The target is an amidohydrolase from Mesorhizobium.

Target sequence: MSNFVLIENGVVVQSDRTGDQPGGFTAAPEEVCPGYLFDGQIFTAPDPSPPERPMVPKSVVQARIIEAGKMPDAYAALTQNAVYFARWFAPDRPEVYCDDPDAIQLVTALGLDPNAILAPA

Starting nanobody, numbered sequentially along the chain: DVQLVESGGGLVNPGGSLRLSCAASGRTFSSLLMGWFRQAPGKEREFVVAIDSDGFTDDAVSLEGRFTISRDNAKNTVYLQINSLRPEDTAVYYCASRRSGTLMLGLNAKNMDYWGQGTLVTVSS

Predicted starting complex, target first:
Amino acid sequence: MSNFVLIENGVVVQSDRTGDQPGGFTAAPEEVCPGYLFDGQIFTAPDPSPPERPMVPKSVVQARIIEAGKMPDAYAALTQNAVYFARWFAPDRPEVYCDDPDAIQLVTALGLDPNAILAPA
Amino acid sequence: DVQLVESGGGLVNPGGSLRLSCAASGRTFSSLLMGWFRQAPGKEREFVVAIDSDGFTDDAVSLEGRFTISRDNAKNTVYLQINSLRPEDTAVYYCASRRSGTLMLGLNAKNMDYWGQGTLVTVSS
Repeated sequence: MSNFVLIENGVVVQSDRTGDQPGGFTAAPEEVCPGYLFDGQIFTAPDPSPPERPMVPKSVVQARIIEAGKMPDAYAALTQNAVYFARWFAPDRPEVYCDDPDAIQLVTALGLDPNAILAPA
Repeated sequence: DVQLVESGGGLVNPGGSLRLSCAASGRTFSSLLMGWFRQAPGKEREFVVAIDSDGFTDDAVSLEGRFTISRDNAKNTVYLQINSLRPEDTAVYYCASRRSGTLMLGLNAKNMDYWGQGTLVTVSS
């Protein structure tokens, strides 16, 4: 795996993964990205890895919205833009993150509690 | 945590073009929604354009497609191409990010998690 980085004052400021080493760039492990620290030997991450985020099936979310009597309003919101419709109902993306900011806004606009509607199944 | 650094602002003539860059730090760049906002003197910060982790874009209708966003996950960088510049485009342009969602709702300043320092674009005659 090819990753090349530009380092300024001990900090990675740019990465290039296109396969060719640009002039002035240093080879780096795959995980290294801007913000990493470099002491001349070792790259150090600025932060720990993010925690895993729970998901809930969209079918469960829709069932909860139906049970709350708000599915006609949700349908109107999801079909106001054909791309929203296509993305929400895409069969290869059957789940949504419980903390999905778009889903939270949709549920809130329906007058429903996102913590209830988007809770894990 | 994500750090965002804009560059590429400057003085341009009306009708000209400019490309702004935003370098992002952190391990999650490829999973972020990246957006551009702007704030003209005496006005509120307003949405310009965004690109989600899948490469889908949404732009402010009033800007008539003159603003194009792109991302390069290999370089952890997002770009804003501004064409047919007008004096009313004079503003400080901000790079912003949040988690990508299923849709692109709520693209307003209060819903963004991280902000850059801004870069000034001045359009003059």

All structures and outcomes here are model predictions, with nothing measured experimentally.

## Trial 1: T102S

With T102S in CDR3, the modelled interface deteriorates. The threonine rests against target W88, hydrogen-bonds to target D100, and makes backbone hydrogen bonds with target R87, D100 and D102. The variant cannot be placed reliably, but serine keeps the hydroxyl, suggesting that the lost methyl group matters.

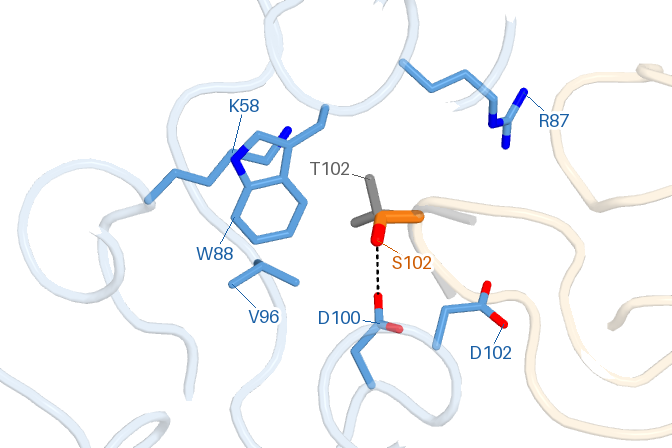
T102S, with the old side chain in gray, the new in orange, and target residues including R87, W88 and D100 in blue. Dashes in these pictures mark polar contacts in a single prediction; only those that persist from model to model count as bonds in the text.

## Trial 2: L103W

The modelled interface deteriorates under the CDR3 mutation L103W. Leucine lies against target Y84 and D102, with a backbone hydrogen bond to the latter. Tryptophan may be too bulky here, although its contacts are uncertain.

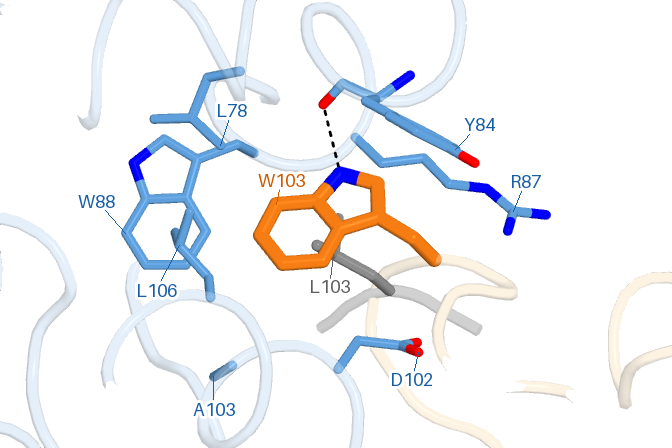
L103W among target L78, Y84, W88 and D102.

## Trial 3: S100Q

S100Q in CDR3 improves the modelled interface, and the variant becomes the incumbent. Serine grazes target P101, whereas glutamine grazes target R87. The nanobody also shifts on the target, and such light contacts do not explain the gain.

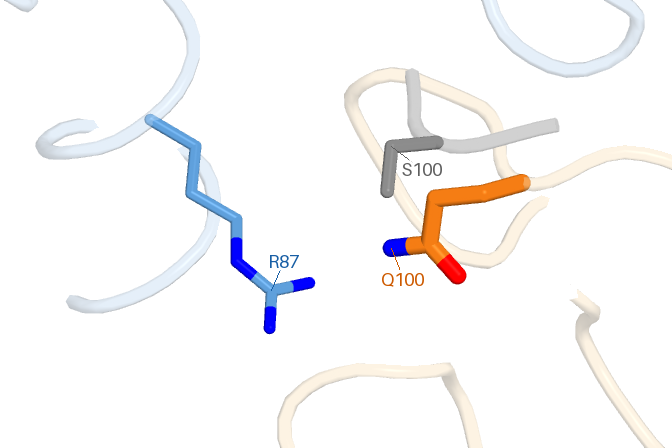
S100Q beside target R87.

## Trial 4: R98Y

After R98Y in CDR3, the modelled interface deteriorates sharply. Arginine sits against target P101 and forms a salt bridge with target D102. No dependable pose emerges for the variant, plausibly because neutral tyrosine cannot replace that charge pair.

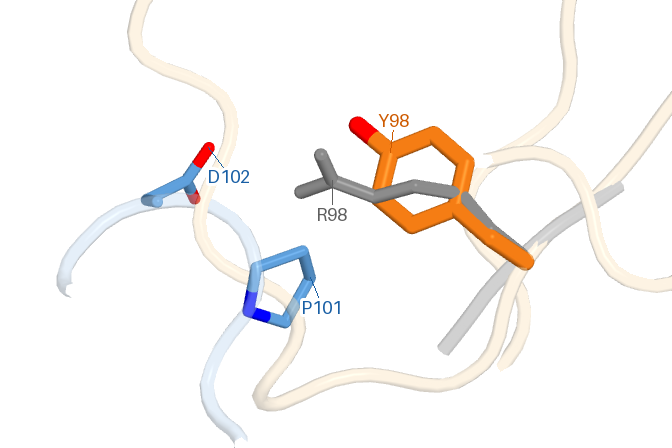
R98Y laid onto the incumbent's pose, with target P101 and D102.

## Trial 5: L103Q

L103Q causes the modelled interface to deteriorate. It substitutes a polar amide for the hydrocarbon that meets target Y84 and D102. The new arrangement is unclear, but the result suggests a preference for nonpolar packing beside the tyrosine ring.

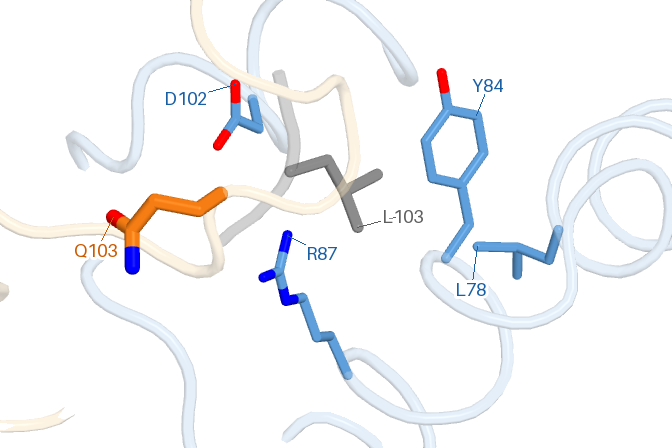
L103Q with target L78, Y84, R87 and D102.

## Trial 6: L103F

L103F leaves the modelled interface essentially unchanged, so the incumbent keeps leucine. Phenylalanine preserves the old contacts and also reaches target L78 and W88. Elsewhere, binder R99 loses its hydrogen bond to the backbone of target D99 but escapes the like charge of target R53. These gains and losses may cancel.

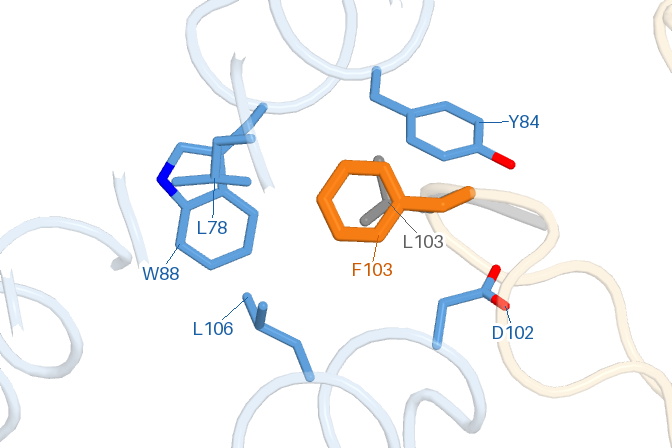
L103F among target L78, Y84, W88, D102 and L106.

## Trial 7: T102I

With T102I the modelled interface improves greatly, and the mutation is carried forward. Isoleucine gives up the hydroxyl's hydrogen bond to target D100 but retains backbone bonds with target D100 and D102. Its packing extends from target R87 and W88 to V96 and D100. Together with the serine result, this suggests that filling the site with nonpolar atoms matters more than the hydroxyl.

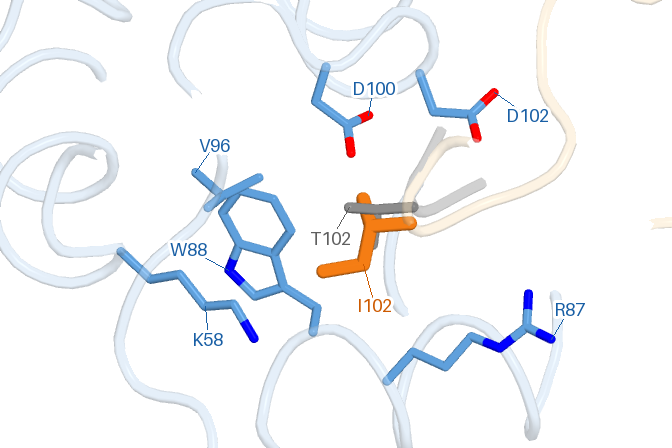
T102I among target R87, W88, V96 and D100.

## Trial 8: D54E, F56L, D58G, N108D

Combining D54E, F56L and D58G in CDR2 with N108D in CDR3 improves the modelled interface, and all four enter the incumbent. The longer acid at binder position 54 keeps the salt bridge to target R87. Binder F56 lies against target N81 and V83, while L56 meets V83 and R87. Binder positions 58 and 108 have no persistent target contact before or after. No mutation can be credited individually.

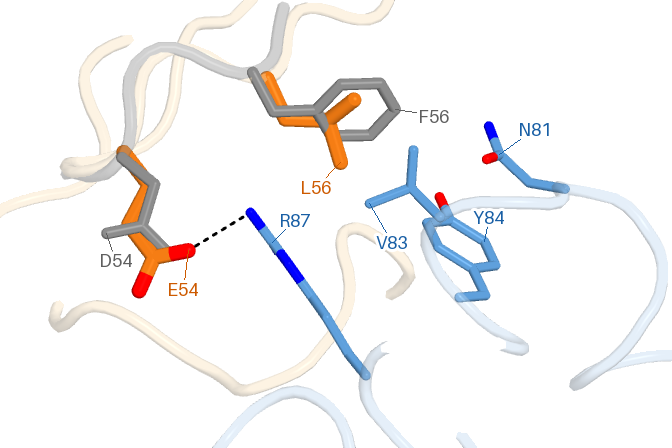
F56L and D54E with target N81, V83, Y84 and R87.

## Trial 9: E54I, R98S, G101T, L105V

The modelled interface deteriorates severely with E54I, R98S, G101T and L105V, leaving no trustworthy pose. Binder E54 and R98 lose the charges that pair with target R87 and D102, respectively. Threonine adds bulk where binder G101 skims the target, and valine shortens the side chain that reaches target Y84, Q105 and L106. Any of these could contribute.

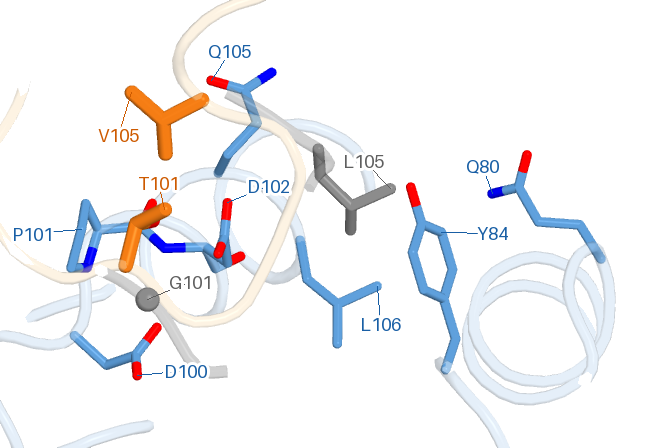
L105V and G101T overlaid on the incumbent's pose, near target Y84, P101, Q105 and L106.

## Trial 10: D52F, R99V, L103V, L105F

D52F, R99V, L103V and L105F together bring a large deterioration in the modelled interface. In the incumbent, binder D52 in CDR2 forms a salt bridge with target R87, as binder R99 in CDR3 does with target D99. Nonpolar replacements can make neither, and both leucines against target Y84 change shape. The variant's placement is unresolved and the effects are inseparable.

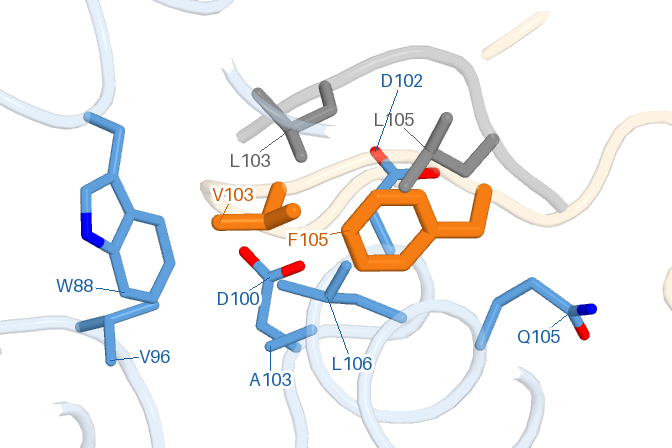
L105F and L103V superimposed on the incumbent's pose, near target W88, D102, Q105 and L106.

## Trial 11: R99Y, G101D, L103I, L105G

Under R99Y, G101D, L103I and L105G, the modelled interface deteriorates markedly. The set removes the charge paired with target D99, reshapes one leucine against target Y84 and strips away the other's side chain. It also introduces an acid near target D100 and D102, which may repel it. Without a reliable pose, these remain possible causes only.

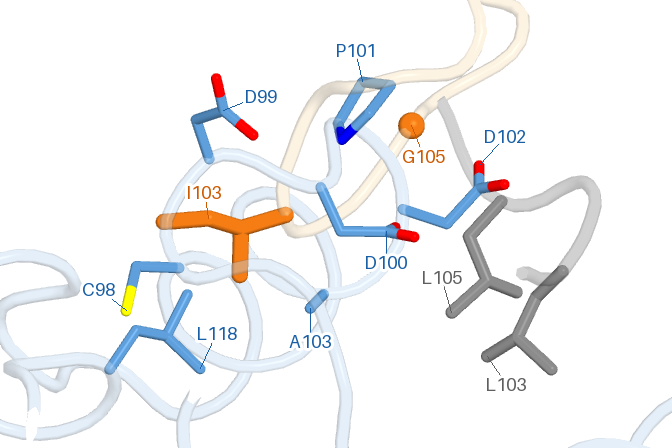
L103I and L105G laid onto the incumbent's pose, near target D99, D100, P101 and D102.

## Trial 12: E54D, L56I, L103M, M104L

The mutations E54D, L56I, L103M and M104L make the modelled interface deteriorate sharply. Binder D54 keeps the salt bridge to target R87, but I56 loses target V83 and only brushes R87. Binder M103 adds contacts with target L78 and L106, while L104 retains the packing and backbone bond with target Y84. Binder R99 now presses against the like-charged target R53. That approach or the looser CDR2 packing may contribute, though neither is isolated.

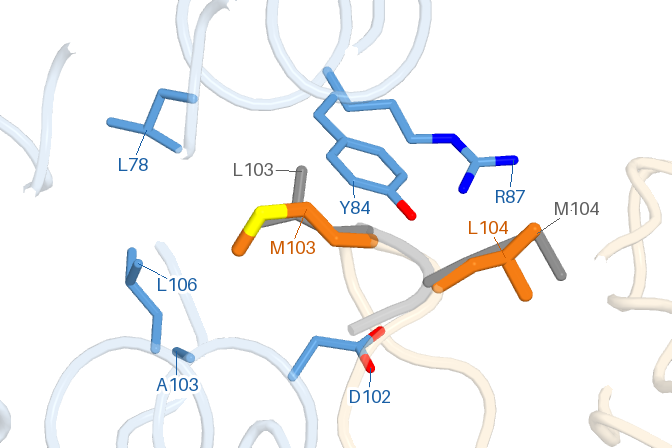
L103M and M104L with target L78, Y84, D102 and L106.

## Trial 13: E54S, R98P, R99D, L105F

With E54S, R98P, R99D and L105F, the modelled interface deteriorates greatly, and the new contacts cannot be assigned. The side chains that form salt bridges with target R87, D102 and D99 are replaced, the last by an acid that may be repelled. Proline could also distort CDR3, and phenylalanine could crowd target Y84.

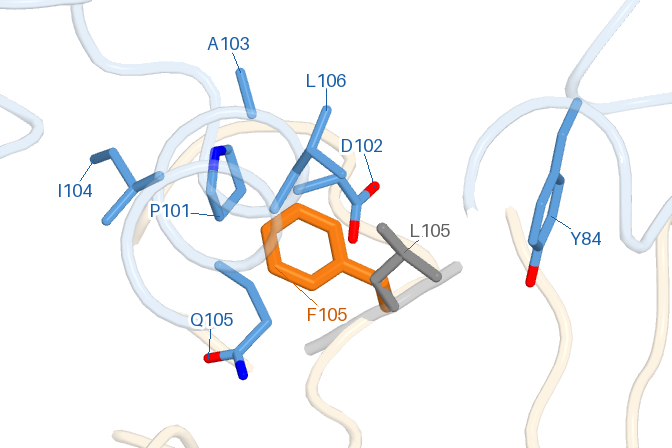
L105F overlaid on the incumbent's pose, with target Y84, D102, Q105 and L106.

## Trial 14: L56G, G101A, I102F, G106S

A steep deterioration of the modelled interface follows L56G, G101A, I102F and G106S. Binder position 56 loses the side chain that meets target V83 and R87, and a ring replaces the isoleucine fitted against target W88 and V96. Both CDR3 glycines gain side chains, including G106, which skims target Q105. Crowding is plausible, but there is no credible pose to show it.

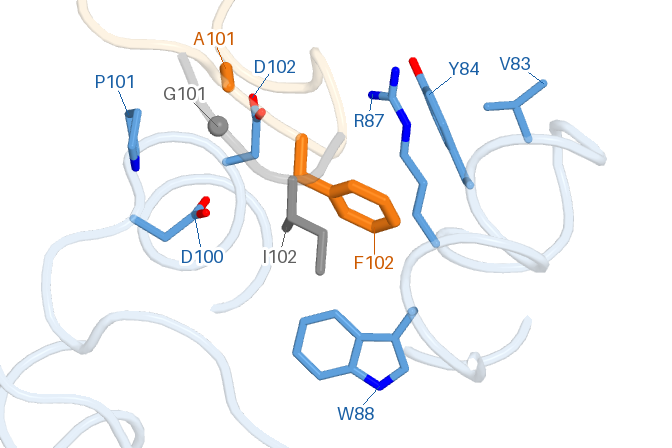
I102F and G101A superimposed on the incumbent's pose, near target R87, W88, D100 and P101.

## Trial 15: G101P

G101P alone makes the modelled interface deteriorate severely. Glycine lightly touches target R87, D100, P101 and D102, while proline's position is uncertain. The loop probably needs glycine's small size or backbone freedom to pass this close to the target.

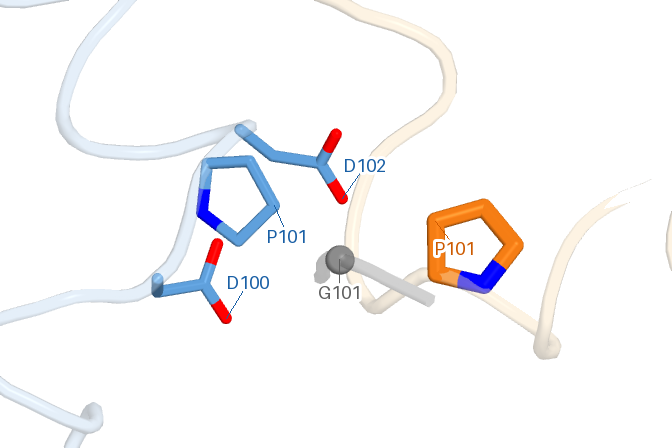
G101P beside target D100, P101 and D102.

## Trial 16: M104F

The modelled interface deteriorates with M104F in CDR3. Both residues rest against target Y84 and form a backbone hydrogen bond with it, but binder I102 loses its backbone bond to target R87. The rigid ring may displace the loop where flexible methionine adapts.

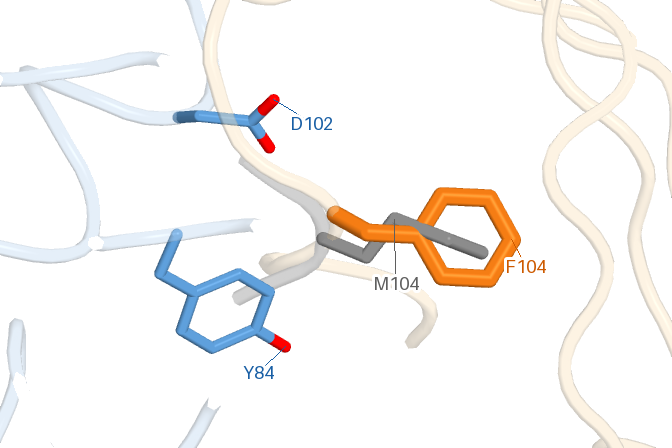
M104F with target Y84 and D102.

## Trial 17: L103R

After L103R, the modelled interface deteriorates drastically. A long, charged side chain replaces the leucine against target Y84 and D102, and no convincing pose results. As with glutamine, the site appears to disfavor polar groups, despite the nearby acid.

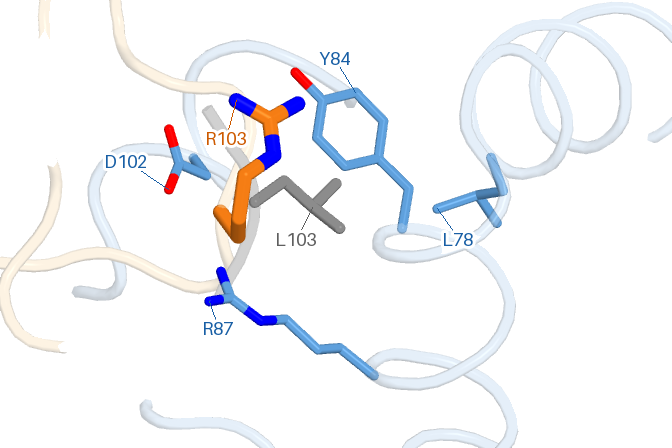
L103R laid onto the incumbent's pose, with target L78, Y84, R87 and D102.

## Trial 18: G101L

G101L produces a large deterioration in the modelled interface. Leucine's contacts are undetermined, but glycine's close approach to target D100, P101 and D102 probably leaves little room. Since leucine fares as poorly as proline, the cost seems to go beyond proline's rigidity.

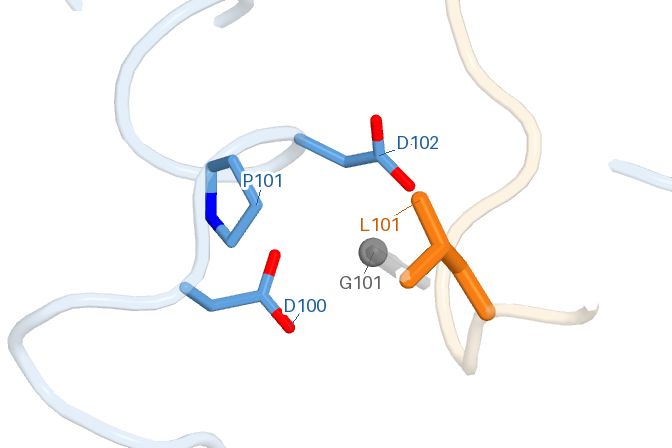
G101L beside target D100, P101 and D102.

## The best design

The last incumbent, from trial 8, carries D54E, F56L, D58G, S100Q, T102I and N108D. Its modelled interface is greatly improved over the start and is predicted with moderate confidence.

Final sequence: DVQLVESGGGLVNPGGSLRLSCAASGRTFSSLLMGWFRQAPGKEREFVVAIDSEGLTGDAVSLEGRFTISRDNAKNTVYLQINSLRPEDTAVYYCASRRQGILMLGLDAKNMDYWGQGTLVTVSS

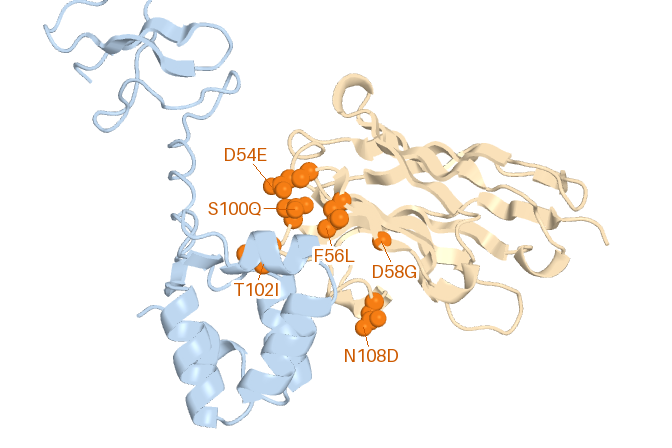
The final complex, with the target in pale blue, the binder in pale orange, and side chains that differ from the start as orange spheres.

## What the predictions favor

The predictions favor a nonpolar CDR3 stretch at binder positions 102 to 105, held by backbone hydrogen bonds to target Y84, R87, D100 and D102. Isoleucine at binder position 102, against target W88 and V96, gives the clearest single gain. Binder position 103 accepts leucine or phenylalanine, and position 104 prefers methionine to phenylalanine. Both join binder L105 around Y84, on a target helix.

Complementary charges flank this core: binder D52 and E54 pair with target R87, binder R98 with target D102, and binder R99 with target D99. Binder L56 adds packing against target V83 and R87. Of these, only R98 is tested alone, so the case for the others, as for L105, rests on contacts and combined mutations.

The predictions favor keeping glycine at binder position 101 and arginine at 98, and avoiding serine at 102 and tryptophan, glutamine or especially arginine at 103.